The site on this Bacillaceae DUF1934 domain-containing protein poses a double chemical problem: its strand edges offer backbone groups that need hydrogen-bond partners, while nearby hydrophobic side chains need cover. The starting design, a 66-residue minibinder, lays its first strand between two target strands and rests its helices on the neighbouring surface. Nothing here is measured; structures and effects on binding are all computed.

Target sequence: MELIVFGRYFQKENASYLQYEEVLEEVGAVRTIVKVSEGEMLILRSGAIKMRLPFQLQQKLTGSYEMPFGVFETATLARKMEFVPSQEHGHAVGQIEIVYDFEMQGSHAGTYHLQIHFQPDHM

Starting binder: MKIIIDKGSFSSDEEIQEFLREQAKFILENITGEQREKLQAYVDKHKENNSEEQIIIYYLMKYLPR

Computed backbone of the complex, before any changes:
């Protein structure tokens, strides 16, 4: 599924941040922050859902997913993590890719992919 | 900043549905206390022509990674 949104990209204290908002059908508005640092990525979502998914290559890391009736433990195992920042005409461009196994409450929930390209609005 | 997002699953629909059934059953059997009260309230609010299990499956399906 492909989606185009508008958000922000910035760097702070040795990490890169991508921020955007999307509306998940039947769930509501969700704000997402993708933080990229040395050897790590972190997806934080808030609004209609609240989740924290950490990523390290080939490492199963515990996160959380808050639903109306409670907070459930997640696990994420990144099979692929790629962050390729660059510039075109002095403006930030780049991509993020994550392929991961996802568990919820100890059960395998599937293998998922996330690929993000970011660029100036006018390109 | 324009952001183009491509996301999805490598898992089949049947595989995902099986996971959802297992999780709904686990939740019904294992959630207690305050979490159970919240779950029961949600089920009661949406219990029209559906079982508790089916209501939870529909709920969880909306919250799978997307």
């Amino acid at each position: 599924m492909e989606l185009i949104v508008f958000g922000r990209y910035f760097q702070k204290e040795n990490a890169s941040y991508l921020q955007y908002e999307e509306v998940l059908e039947e769930v509501g508005a969700v704000r997402t922050i993708v933080k990229v640092s040395e050897g790590e990525m972190l997806i934080l979502r808030s609004g209609a859902i609240k989740m924290r998914l950490p990523f390290q290559l080939q490492q199963k890391l515990t996160g959380s997913y808050e639903m109306p009736f409670g907070v459930f433990e997640t696990a994420t195992l990144a099979r692929k993590m790629e962050f390729v920042p660059s510039q075109e005409h002095g403006h930030a461009v780049g991509q993020i890719e994550i392929v991961y196994d996802f568990e919820m409450q100890g059960s395998h929930a599937g293998t998922y992919h996330l690929q993000i390209h970011f660029q100036p609005d006018h390109m | 900043m324009k952001i183009i997002i491509d996301k999805g699953s490598f898992s089949s629909d049947e595989e995902i549905q099986e996971f959802l059934r297992e999780q709904a059953k686990f939740i019904l059997e294992n959630i207690t206390g305050e979490q159970r009260e919240k779950l029961q309230a949600y089920v009661d609010k949406h219990k029209e022509n559906n079982s508790e299990e089916q209501i939870i499956i529909y709920y969880l399906m909306k919250y799978l990674p997307r």

Each candidate is made from the template, the best design so far, and compared with it.

With Tyr63 to His in the binder's third helix, predicted affinity comes out even. The smaller ring still touches target Val27, Ile49, Tyr65 and Met67, which may explain the tolerance. Binder Lys62 loses its salt bridge to target Glu26 as binder Tyr58 gains contact there. The starting design remains the template.

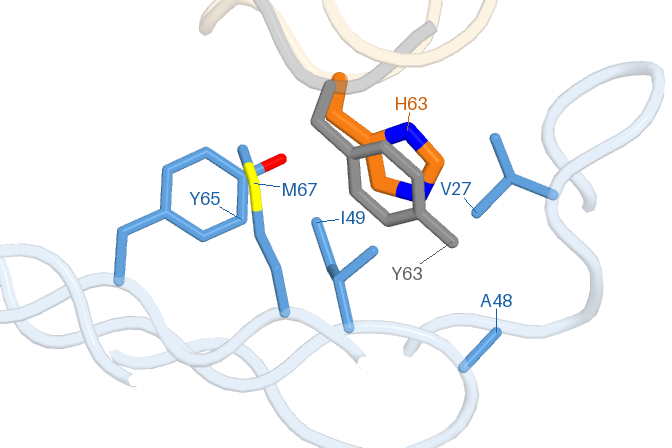
Tyr63 to His, with the old side chain gray, the new one orange, and target Val27, Ile49, Tyr65 and Met67 blue. These views use one predicted model apiece and draw its polar contacts as dashes; some don't hold up in repeat predictions, and the text doesn't count them.

Next come Ser9 to Pro in the binder's strand and Ile31 to Leu in a loop: modelled binding holds. Proline gives up serine's hydrogen bond to the target Thr111 backbone and its contact with target Tyr112, while leucine leaves target Phe69. A new contact between binder Tyr42 and target Pro68 may compensate. Neither substitution is kept.

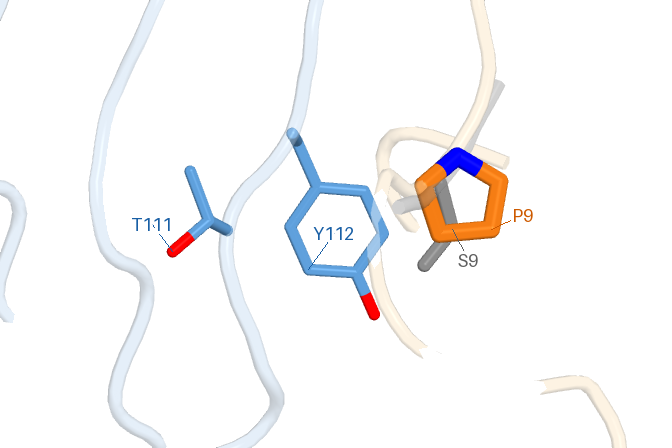
Ser9 to Pro beside target Thr111 and Tyr112.

Ser11 to Thr with Phe26 to Gln is predicted to preserve affinity. In the loop after the strand, threonine retains the hydrogen bond to the target Thr111 backbone and reaches target Gly110. In the first helix, glutamine loses the ring's contact with target Gln105. These effects may be small or may cancel, and the template stands.

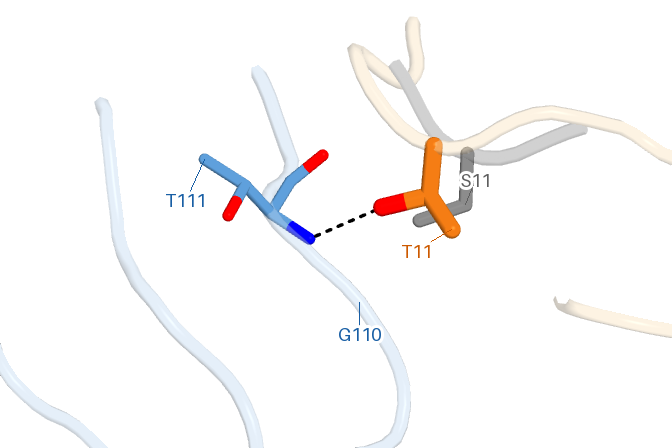
Ser11 to Thr beside target Gly110 and Thr111.

Lys7 to Arg, Tyr59 to Phe and Pro65 to Lys on the binder: computed binding is flat. Strand position 7 loses its salt bridge to target Glu22, and loop position 65 leaves target Phe102 and Tyr112. In the third helix, Phe59 trades target Phe69 for Val27 and Met67. Added hydrophobic contacts along the helices may offset the losses. The template is unchanged.

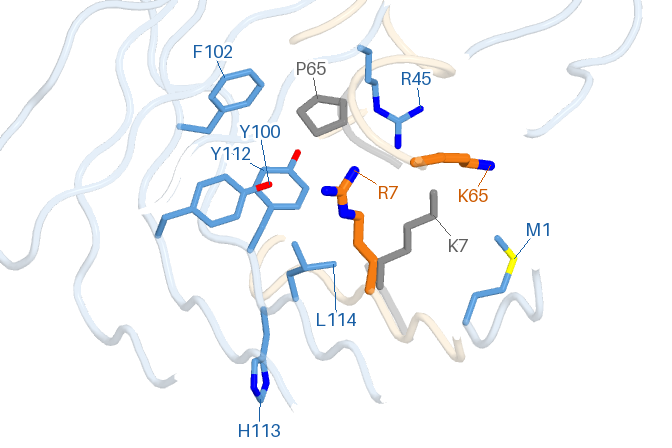
Lys7 to Arg and Pro65 to Lys among target Met1, Arg45, Phe102, Tyr112 and Leu114.

Met1 to Leu, Ser11 to Asp and Arg66 to Lys are expected to leave the binder about equally potent. Leucine, similarly hydrophobic, takes over methionine's contacts with target Tyr9, Phe118 and Gln119. Aspartate adds a hydrogen bond to target His108, while the binder's last residue loses those to target Glu25 and Arg45. None is carried forward.

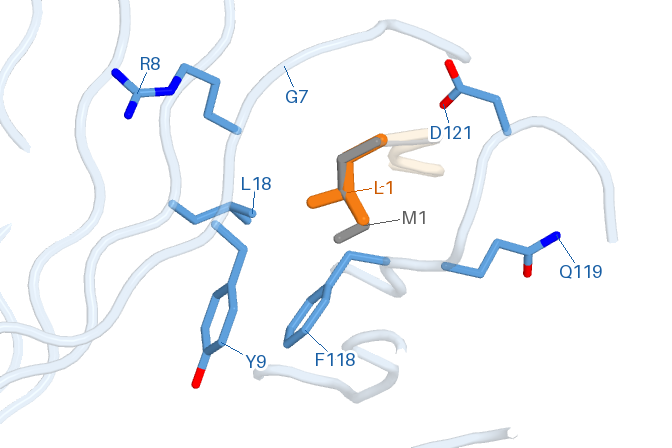
Met1 to Leu among target Arg8, Tyr9, Phe118 and Gln119.

The predicted affinity of the candidate with Met1 to Tyr and Leu39 to Arg comes out level with the template, which stays. Tyrosine reaches target Ala92 and Pro120 and hydrogen-bonds to the Ala92 backbone. Arginine, in the second helix, still lies against target Phe69. Extra contact at the strand's tip brings no evident gain in this pairing.

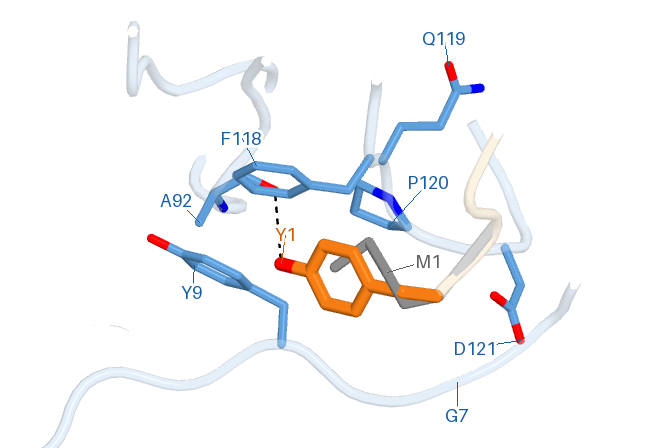
Met1 to Tyr among target Tyr9, Ala92, Phe118 and Pro120.

For Lys7 to Trp with Ser9 to Trp, modelled binding holds steady. Binder Trp7 spreads over target Met1, Glu2, Leu3 and Tyr112, and binder Trp9 meets target Ala109 and Tyr112. The added cover may only repay the lost salt bridge to target Glu22 and hydrogen bond to target Thr111. The pair is set aside.

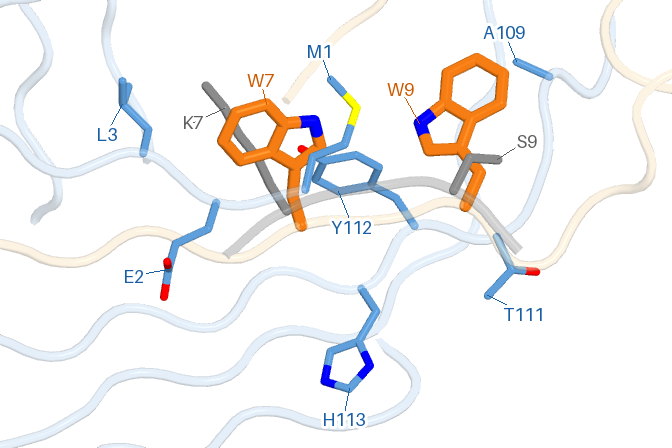
Lys7 to Trp and Ser9 to Trp with target Met1, Glu2, Leu3, Ala109 and Tyr112.

Gln35 to Ser, in the second helix, is predicted to maintain affinity. Glutamine rests against target Phe69, whereas the shorter serine hydrogen-bonds to that residue's backbone. The exchange appears roughly even, and the template keeps glutamine.

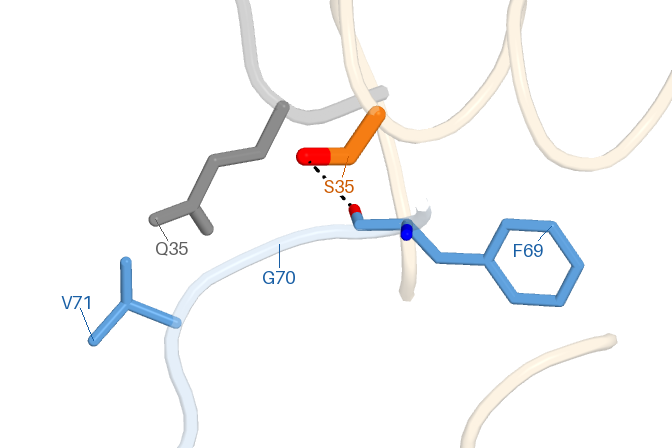
Gln35 to Ser near target Phe69, Gly70 and Val71.

Asp6 to Lys, Ser9 to Pro and Phe10 to Glu on the binder: computed binding is up. From the strand, Lys6 now touches target Glu2, where a positive charge plausibly suits better than a negative one. In the loop, Glu10 gives up target Val99 but hydrogen-bonds to target His113. Binder Pro9 loses the bond to target Thr111 yet stays against Tyr112. No substitution can be credited alone, and all three enter the template.

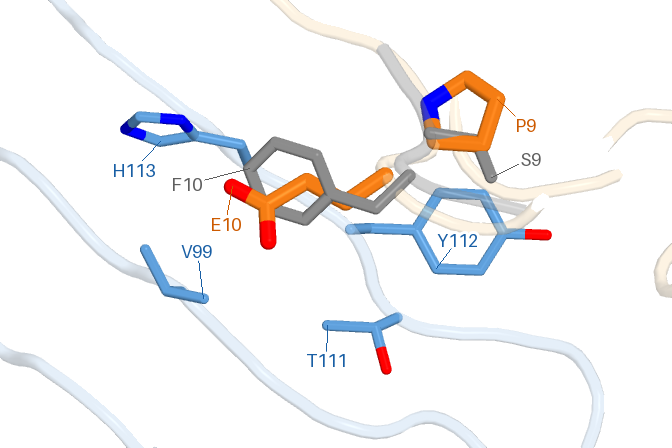
Phe10 to Glu and Ser9 to Pro with target Val99, Thr111, Tyr112 and His113.

Lys2 to Arg, Lys6 to Gly and Leu39 to Phe are expected to make the binder less potent. Arginine keeps most of lysine's contacts, and phenylalanine still meets target Phe69. Glycine preserves backbone pairing with target Gln115 but loses target Glu2, and its flexibility may weaken the strand, although its effect is not isolated. All three are dropped.

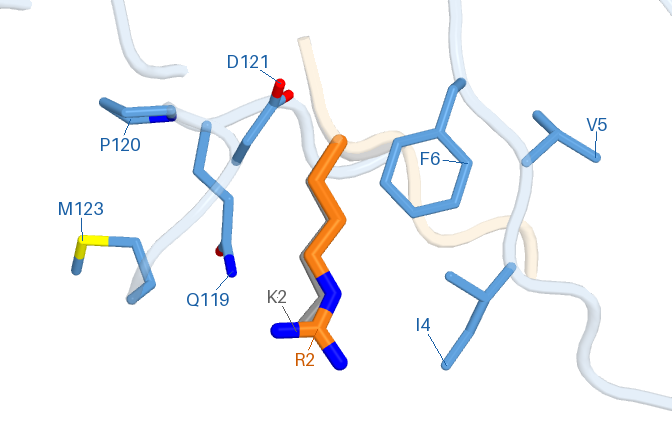
Lys2 to Arg among target Ile4, Phe6, Gln119 and Asp121.

With Tyr59 to Leu, predicted affinity comes out ahead. Leucine touches target Pro68 and Phe69 just as tyrosine does, and nearby contacts shift in both directions, so the contacts offer no clear explanation. A compact, helix-favoring side chain may simply suit this nonpolar patch. Leu59 joins the template.

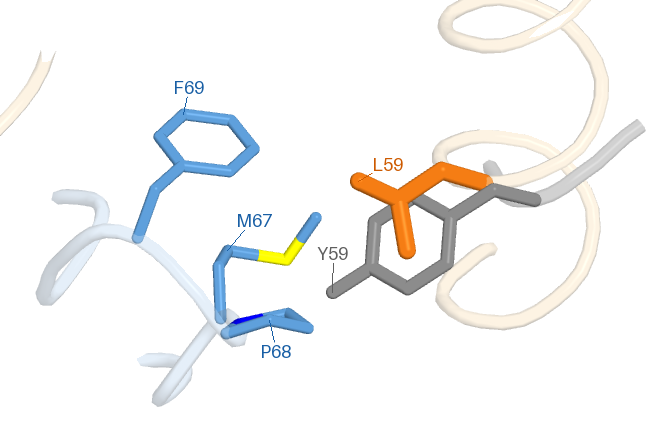
Tyr59 to Leu beside target Met67, Pro68 and Phe69.

When Ile4 to Gly, Glu10 to Asn and Phe19 to Tyr are combined, modelled binding worsens sharply. Glycine loses contact with target Glu2 and removes a good strand former. Asparagine no longer reaches target His113, and tyrosine, in the first helix, loses target Met104. Any of these could contribute, and a new salt bridge from binder Lys6 to target Glu2 does not rescue the candidate. The template stands.

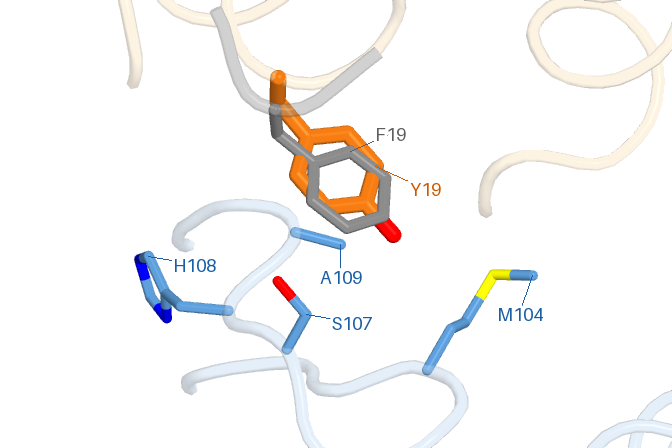
Phe19 to Tyr near target Met104, Ser107, His108 and Ala109.

Gln23 to Ile, in the first helix, is predicted to reduce affinity. Glutamine only grazes the target in this template, while isoleucine settles against target Met104. However, binder Glu10 loses side-chain contact with target Thr111, and binder Ser11 loses backbone pairing with it, so the local gain may come at the loop's expense. Glutamine stays.

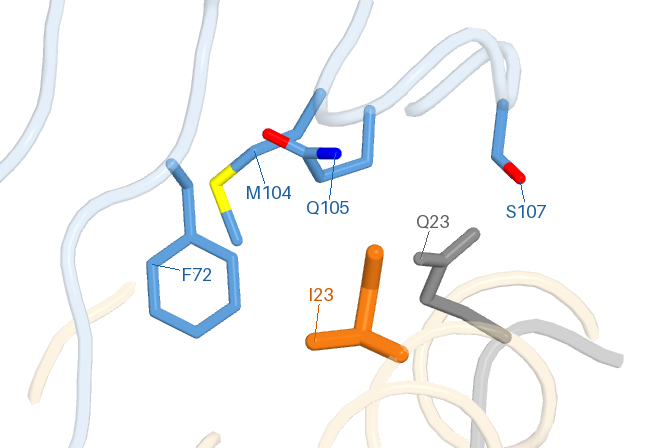
Gln23 to Ile among target Phe72, Met104, Gln105 and Ser107.

Gly8 to Ser and Lys38 to Tyr on the binder: computed binding is down. Serine keeps the strand's pairing with target His113 without adding contacts, while tyrosine, in the second helix, touches target Pro68 as well as Phe69. The cost may lie elsewhere, as binder Glu10 loses its hydrogen bond to target His113, binder Ser11 its pairing with target Thr111, and binder Leu59 its contact with target Pro68. Neither is kept.

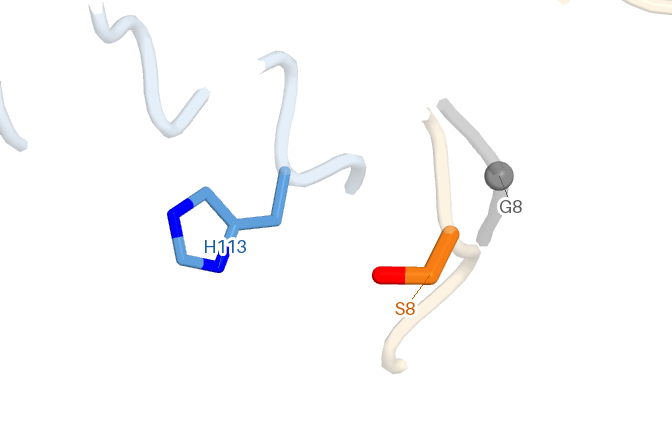
Gly8 to Ser beside target His113.

Ile5 to Phe is expected to render the binder far less potent. Isoleucine sits mid-strand, pairing with the target Leu3 backbone and fitting among target Leu3, Tyr20 and Ile116. The candidate cannot be placed reliably on the target, so its contacts are unknown, but the ring is plausibly too bulky for that space. Isoleucine stays.

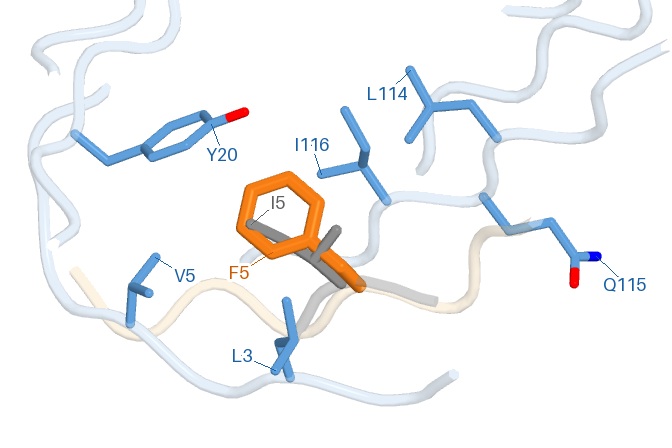
Ile5 to Phe with target Leu3, Val5, Tyr20 and Ile116.

With Gly8 to Trp and Ser11 to Gln, predicted affinity comes out far ahead. Tryptophan keeps the backbone pairing with target His113 and lays its ring against target His113 and Gln115, a surface that glycine and serine leave uncovered. Glutamine hydrogen-bonds to the backbones of target Ala109 and Thr111 and touches Gly110, while binder Gln23 engages target Met104. Either substitution may drive the gain, and both are kept.

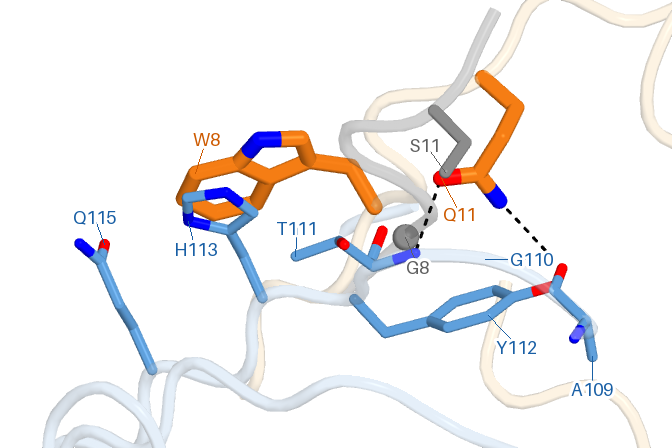
Ser11 to Gln and Gly8 to Trp with target Ala109, Gly110, Thr111, His113 and Gln115.

This candidate is the best overall, with a confidently modelled interface and far better predicted binding than the start. It carries Asp6 to Lys, Gly8 to Trp, Ser9 to Pro, Phe10 to Glu, Ser11 to Gln and Tyr59 to Leu.

Final binder: MKIIIKKWPEQSDEEIQEFLREQAKFILENITGEQREKLQAYVDKHKENNSEEQIIIYLLMKYLPR

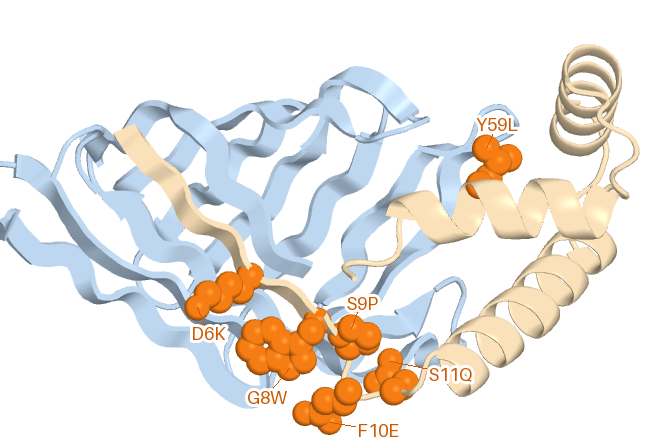
The final complex, with the target pale blue, the binder pale orange, and side chains that differ from the start as orange spheres.

The predictions favor a binder strand paired along both edges, with target Met1 to Gly7 on one side and target Thr111 to Gln119 on the other. Binder Ile3 and Ile5 supply its hydrophobic contacts around target Tyr20, and position 5 strongly prefers isoleucine to phenylalanine. The favored combinations place lysine at binder position 6 near target Glu2, a broad aromatic ring at 8 over target His113 and Gln115, and hydrogen-bonding side chains at 10 and 11, though these are supported only in groups.

On the helices, the predictions favor nonpolar cover for target Met67, Pro68 and Phe69, with leucine preferred to tyrosine at binder position 59. Binder positions 1, 7, 35 and 63 tolerate the alternatives tried. The predictions disfavor a bulky ring at 5, isoleucine at 23, and combinations that put glycine at 4 or 6 or loosen the loop's hold on target Thr111 and His113.